Target, an archaeal NUDIX domain-containing protein: MVYNRAAVIIIDKDKVLLLHRIKKGKDYYVIPGGTIEEDEKPEEAAVREIKEETNFDIELGEVFCRVNDFMHNGIYFLAKKFSGELRLGGPELQRVNDNNQYHLEWVHKKDLQKLLLYPKEVKEKIMDYFSS

Starting design, a 77-residue minibinder: GEEIIKEIKKLMKEGEKEAKGKDEDEKYDIAEKLYIAVKKIEGKLDEESYKLLFEFMMRLGFSPDEIFIMFMLFMEQ

This is the structural model for those sequences.
Amino acid sequence: MVYNRAAVIIIDKDKVLLLHRIKKGKDYYVIPGGTIEEDEKPEEAAVREIKEETNFDIELGEVFCRVNDFMHNGIYFLAKKFSGELRLGGPELQRVNDNNQYHLEWVHKKDLQKLLLYPKEVKEKIMDYFSS
Amino acid sequence: GEEIIKEIKKLMKEGEKEAKGKDEDEKYDIAEKLYIAVKKIEGKLDEESYKLLFEFMMRLGFSPDEIFIMFMLFMEQ
């Protein structure tokens, strides 16, 4: 079974919204998103996951990129609009402790190259977006 | 091949037994140890072995998104 993931690139001027994770001494970033459920369209999953994780209501734009390999089939949307008050949520919040931390963070484009952001292919495409 | 898959399944059974009653951090360490063992057996993680490890980690209580990220972190080493 291949993991099907929907995620959203949310950009405000020169910043992208990322989920900052600190777990077992590892400090890294991921794109907000999650599992596409069995009877769910990718667009529905993207909107649902972003609402759950960030509290934002979003209008999806175009597909920003796709990453497909044996680990996951990922579809990454660009948000056209977003609104609401940013607030961390979702099931991972219940597991936060000294060794497992999650933070929502607006990350400036100048800082992206220095960060561990997964998937790396998506990191590169975000950097390309800011450079065009 | 088929012999490699049988060996991987044995390691998973041992890992599940070891993980019984353990907390999340201990289960993470068990999953990482199993990943390393599988990689040594195959040299390179193939799709079938990844799927088996994925299912194993689901049984330990990790979510699909967690498992996906954990593999990317494991592969960085």

The site on the target combined aromatic and nonpolar side chains (Tyr3, Tyr28, Val30, Phe70, Met71, Tyr118, Pro119) with basic ones (Arg5, Arg21, Lys23, Lys24, Arg95, Lys120). The binder met it mainly through helix 4, while helix 2 reached target Lys24 and Arg95 and helix 3 lay against target Tyr3, Phe70 and Met71.

All structures and binding effects described here were computed, not measured in a laboratory. Each mutant was built on and compared with the parent sequence, meaning the best design up to that point.

## Mutant 1: D46I

Binder Asp46, in a loop, only grazed target Phe70. With isoleucine there, predicted affinity was essentially unchanged, and the parent was kept. Ile46 found no steady partner, suggesting that this position was too peripheral for a nonpolar side chain to help.

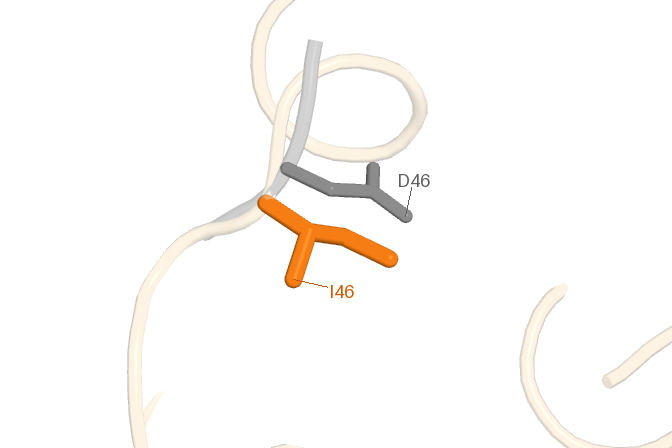
D46I, with the old side chain gray and the new one orange; target residues, blue in other close-ups, are too distant to appear. Here and below, any dashes link polar atoms that lie close in one sampled model; the text counts only contacts that most of the models share.

## Mutant 2: E66D

On binder helix 4, Glu66 formed salt bridges with target Arg21, Lys23 and Arg95, but also sat near the target's like-charged Glu92. The mutant performed about as well in silico and was not adopted. The shorter Asp66 lost those bridges and remained near Glu92, so the bridges may have contributed little overall.

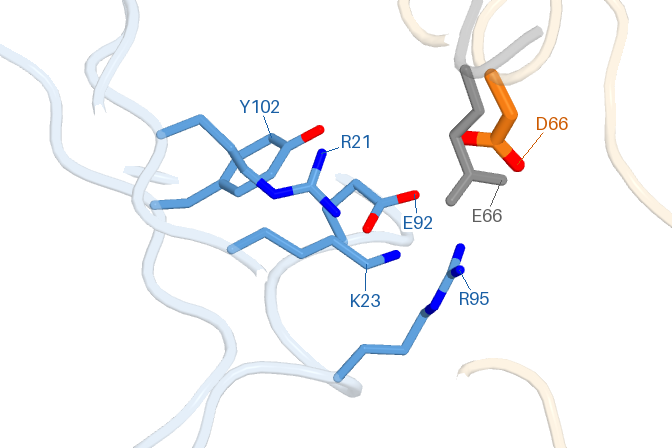
E66D among target Arg21, Lys23, Glu92 and Arg95.

## Mutant 3: P64Y

Binder Pro64, on helix 4, rested against target Tyr3. Tyrosine brought no clear predicted gain or loss, so proline stayed. Tyr64 contacted target Asn4, Arg5 and His72, hydrogen-bonding to His72 and the Asn73 backbone. However, binder Phe54 and Asp65 lost interactions with target Tyr3, which may have cancelled the benefit.

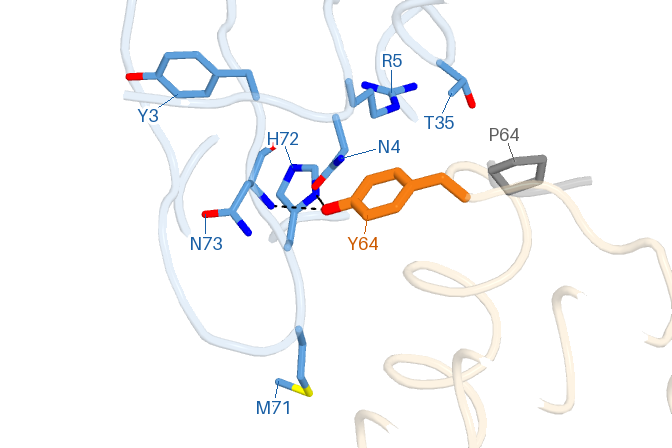
P64Y near target Tyr3, Asn4, Arg5, His72 and Asn73.

## Mutant 4: L45I + Y50M + E66A

In the binder, loop residue Leu45 brushed target Phe70, and Glu66 made its salt bridges. Tyr50, on helix 3, lay against target Phe70 and Met71 and hydrogen-bonded to the latter's backbone. Predicted affinity decreased. Met50 kept the packing without the hydrogen bond, Ala66 had no lasting contact, and the binder shifted position. Losing several polar links at once may have been responsible.

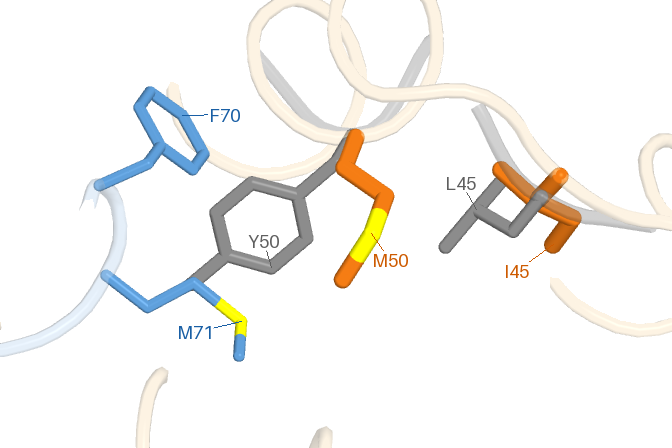
Y50M and L45I by target Phe70 and Met71, with the old binder overlaid on the new pose.

## Mutant 5: D65V

Binder Asp65, on helix 4, hydrogen-bonded to target Tyr3 and formed a salt bridge with target Arg5. This single substitution caused a large predicted loss, and the binder could no longer be placed reliably. Valine can make neither interaction, which suggests that the carboxylate served as an anchor.

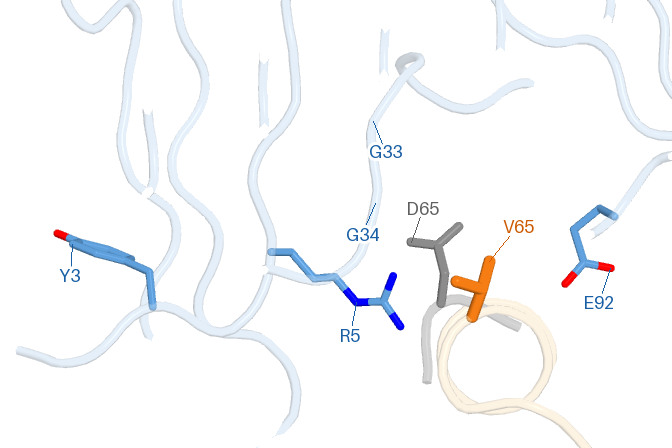
D65V beside target Tyr3, Arg5, Gly33 and Gly34.

## Mutant 6: F54I + S63L + E66R

Binder Phe54, on helix 3, leaned on target Tyr3, loop residue Ser63 skimmed target Glu92, and Glu66 faced the basic cluster. The mutant underperformed in silico. Ile54 lost the Tyr3 contact, and Leu63 hardly reached the target. Arg66 paired with Glu92 but brought positive charge near target Arg21, Lys23 and Arg95. Both repulsion and lost packing were plausible causes.

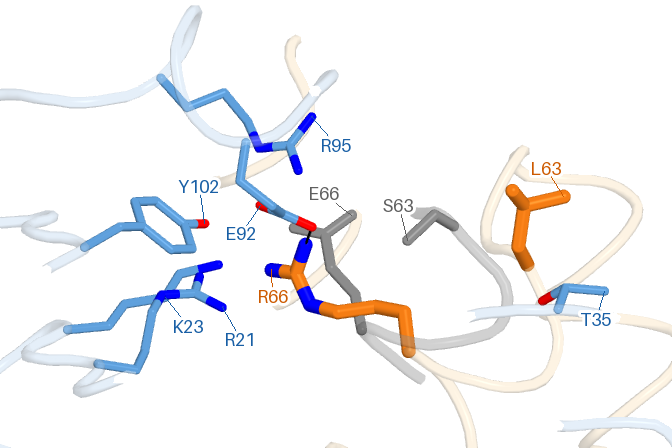
E66R and S63L with target Arg21, Lys23, Thr35, Glu92 and Arg95.

## Mutant 7: F68M

Binder Phe68, on helix 4, nestled among target Tyr3, Met71, His72 and Pro119. With methionine, predicted affinity increased, and this mutant became the parent sequence. Met68 contacted target Tyr3, Arg5 and His72. The contacts alone did not explain the gain, although a flexible side chain may have fitted better than a rigid ring.

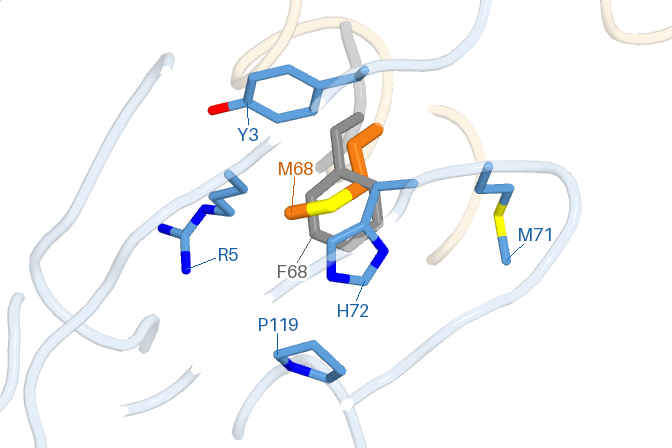
F68M amid target Tyr3, Arg5, Met71, His72 and Pro119.

## Mutant 8: E24I + P64F + D65N + E76V

Binder Glu24, on helix 2, paired with target Lys23 and Arg95. Pro64 and Asp65 met target Tyr3, with Asp65 also bridging to Arg5. Glu76, on helix 4, engaged target Tyr118 and Lys120. By the model, this mutant was far less likely to bind, and its placement was uncertain. Removing three acids from a basic site probably hurt, consistent with D65V.

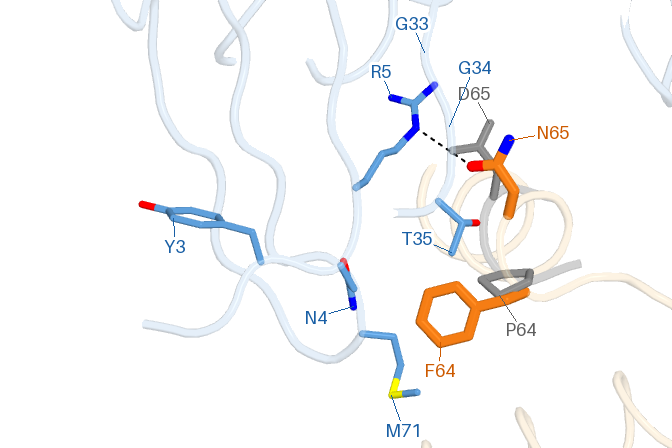
D65N and P64F near target Tyr3, Asn4 and Arg5.

## Mutant 9: Y50K + E66F + I69H + E76L

Binder Tyr50 covered target Phe70 and Met71, while Ile69, on helix 4, covered target Tyr28 and Val30. Binder Glu66 and Glu76 paired with target Arg95 and Lys120, respectively. Predicted affinity decreased sharply, and no dependable arrangement emerged. The combination likely disrupted nonpolar packing and charge pairing together.

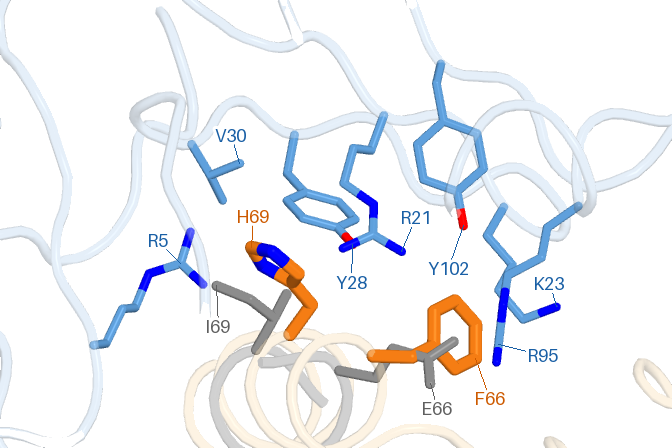
I69H and E66F with target Arg21, Tyr28, Val30 and Arg95.

## Mutant 10: D29Y + M68I + F71Y + M72K

Binder Asp29, on helix 2, bridged to target Lys24. On helix 4, Met68 met target Tyr3, Arg5 and His72, Phe71 grazed target Met71, and Met72 lay among target Met71, Tyr118 and Pro119. The mutant was expected to be a much weaker binder and could not be docked convincingly. Placing charged Lys72 in largely nonpolar surroundings was one possible cause.

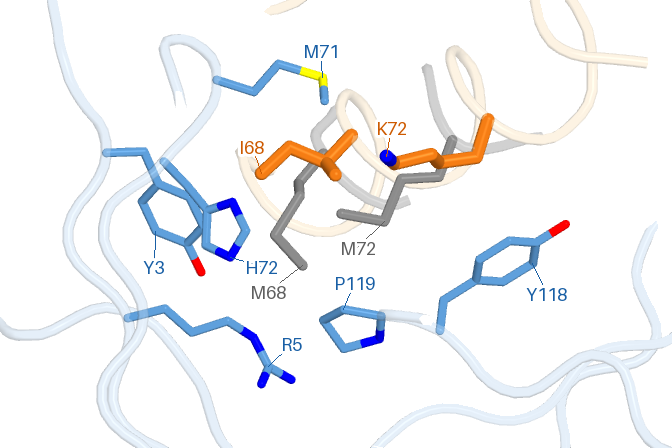
M68I and M72K near target Tyr3, Met71, Tyr118 and Pro119.

## Mutant 11: E24K + D29E + E66L

Between them, these three binder acids formed salt bridges with target Lys23, Lys24 and Arg95. A large predicted loss followed, leaving no trustworthy binding geometry. Reversing one charge and removing another probably spoiled the match to this positive patch.

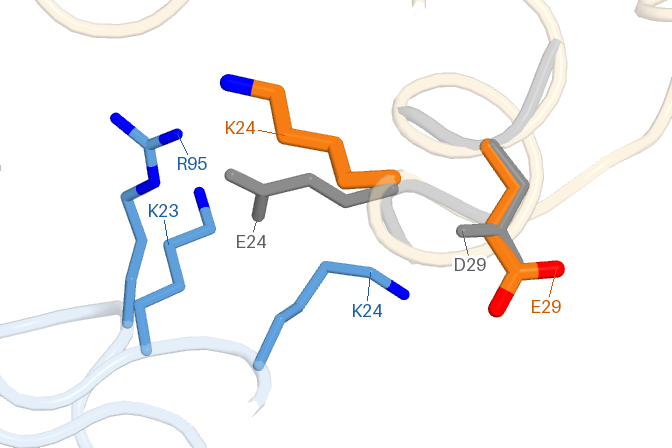
E24K and D29E by target Lys23, Lys24 and Arg95, with the mutant overlaid on the parent's pose.

## Mutant 12: F54Y + P64R + L73S

Binder Phe54 touched target Met1 and Tyr3, and Pro64 also met Tyr3. Leu73, on binder helix 4, spanned target Tyr28 and Tyr118. The mutant greatly underperformed in silico. Tyr54 had no stable partner, Arg64 lay against target Thr35, and little Ser73 made only glancing contacts. Binder Asp65 and Met68 also lost target Tyr3, so poorer coverage of the target's tyrosines was a likely reason.

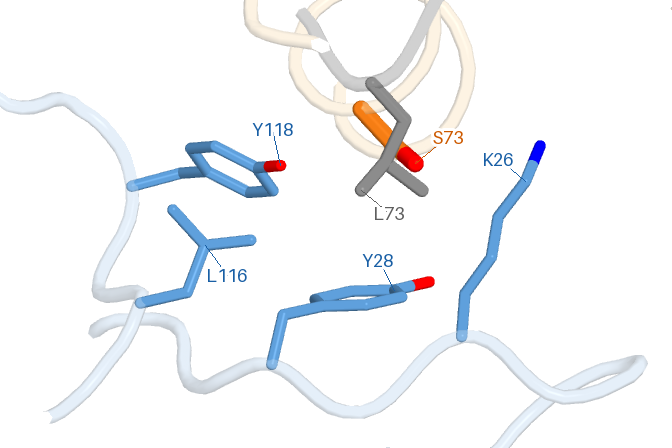
L73S facing target Lys26, Tyr28, Leu116 and Tyr118.

## Mutant 13: Y50W + D65M + E66W + M68S

Binder Tyr50 rested on target Phe70 and Met71, Asp65 and Met68 both engaged target Tyr3 and Arg5, and Glu66 paired with target Arg95. The model rated this mutant much less likely to bind. In a shifted pose, Trp50 kept Phe70, Met65 met target Arg5 and Val30, and Trp66 met target Lys23 and Tyr28. Ser68 hydrogen-bonded to target Tyr118 and the Met71 backbone. These contacts apparently could not replace the lost salt bridges and Tyr3 interactions.

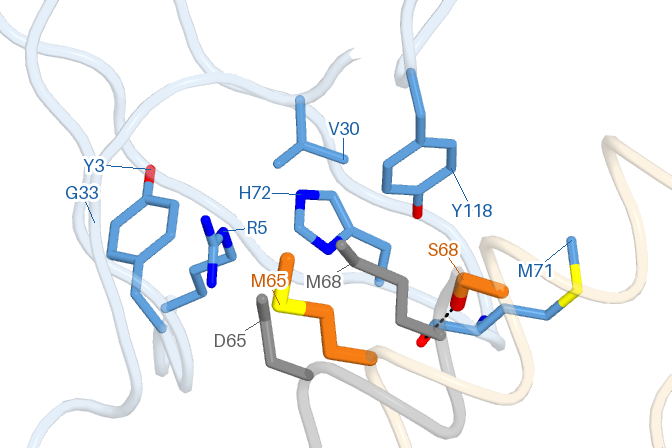
M68S and D65M among target Tyr3, Arg5, Val30, Met71 and Tyr118.

## Mutant 14: Y50F + K51R + E76L

Binder Tyr50 contacted target Phe70 and Met71, and neighbouring Lys51 brushed target Met1. Glu76 hydrogen-bonded to target Tyr118 and bridged to Lys120. The result was a steep predicted loss. Phe50 preserved the packing and Arg51 made no steady contact, while Leu76 still touched Tyr118 but lost both polar links. That loss, along with a looser hold on target Tyr3, may explain the outcome.

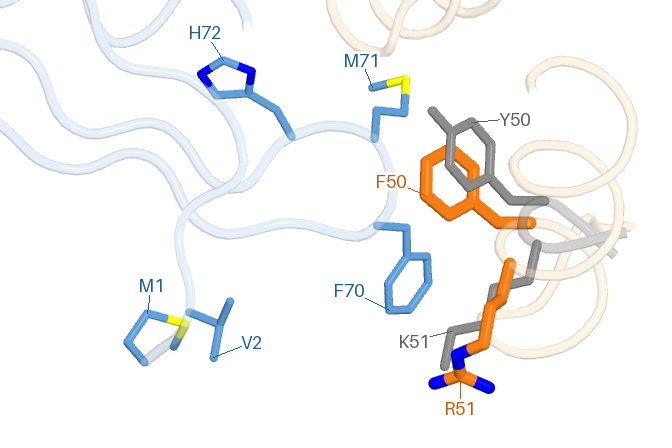
Y50F and K51R near target Met1, Phe70 and Met71.

## Mutant 15: F54W + D65E + E66D + E76D

Binder Phe54 lay on target Met1 and Tyr3, while Asp65, Glu66 and Glu76 paired with target Arg5, Arg95 and Lys120, respectively. The mutant outperformed the parent in silico, and all four substitutions were carried forward. Each acid changed length but kept its salt bridge, and Trp54 contacted target Tyr3 and Met71. A larger ring or better-spaced charges may have helped, but their effects were not separated.

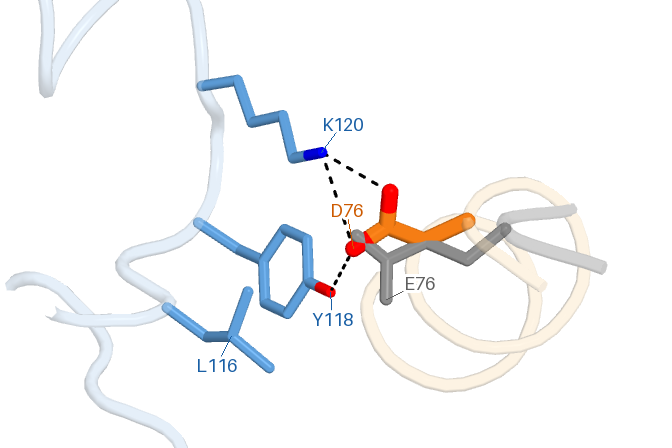
E76D beside target Leu116, Tyr118 and Lys120.

## Mutant 16: D46N + I69E + M72Y

Binder Asp46 had no steady partner, Ile69 covered target Tyr28 and Val30, and Met72 touched target Met71, Tyr118 and Pro119. Predicted affinity increased, making this the new parent sequence. Glu69 kept the packing while adding a salt bridge to target Arg21 and a hydrogen bond to target Tyr28. Tyr72 likewise retained its neighbours and hydrogen-bonded to target Asp69 and His72, whereas Asn46 merely skimmed target Phe70. Adding polar links while preserving packing plausibly explained the joint gain.

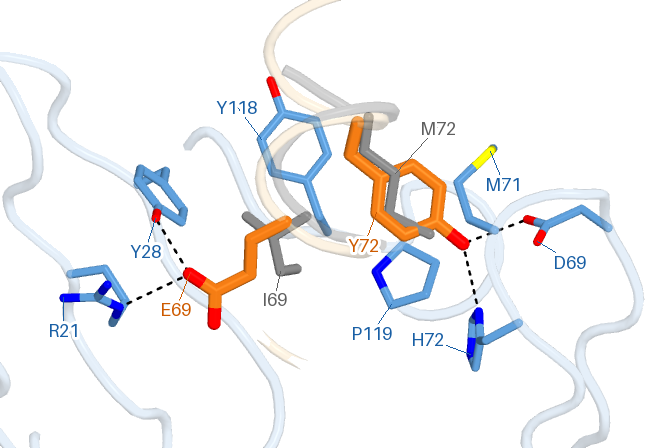
M72Y and I69E with target Arg21, Tyr28, Asp69, His72 and Tyr118.

## The resulting design

Best design overall: GEEIIKEIKKLMKEGEKEAKGKDEDEKYDIAEKLYIAVKKIEGKLNEESYKLLWEFMMRLGFSPEDIMEMFYLFMDQ

It carried D46N + F54W + D65E + E66D + F68M + I69E + M72Y + E76D. Its interface was confidently modelled, and it was expected to be a far stronger binder than the starting design.

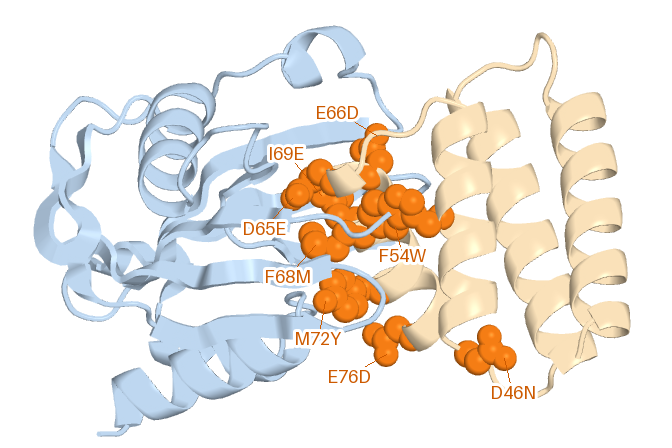
The final complex, with the target pale blue, the binder pale orange and the substituted side chains as orange spheres.

The predictions favored a binder whose helix 4 combined acids with close packing. They supported an acid at position 65 for target Tyr3 and Arg5, and methionine over phenylalanine at 68. Evidence from combined substitutions pointed to an acid at 76 for target Tyr118 and Lys120, glutamate at 69 for target Arg21 and Tyr28, tyrosine at 72 for target Asp69 and His72, and leucine at 73 for target Tyr28 and Tyr118.

Around that helix, the favored designs had aromatic residues at binder positions 50 and 54, against target Phe70 and Tyr3, and acids at 24 and 29 facing target Lys23, Lys24 and Arg95. Predicted losses accompanied removing the charge at binder position 65 or 76, putting positive charge at 24, 66 or 72, and shrinking 68 or 73 to serine, although only D65V was tested alone among these.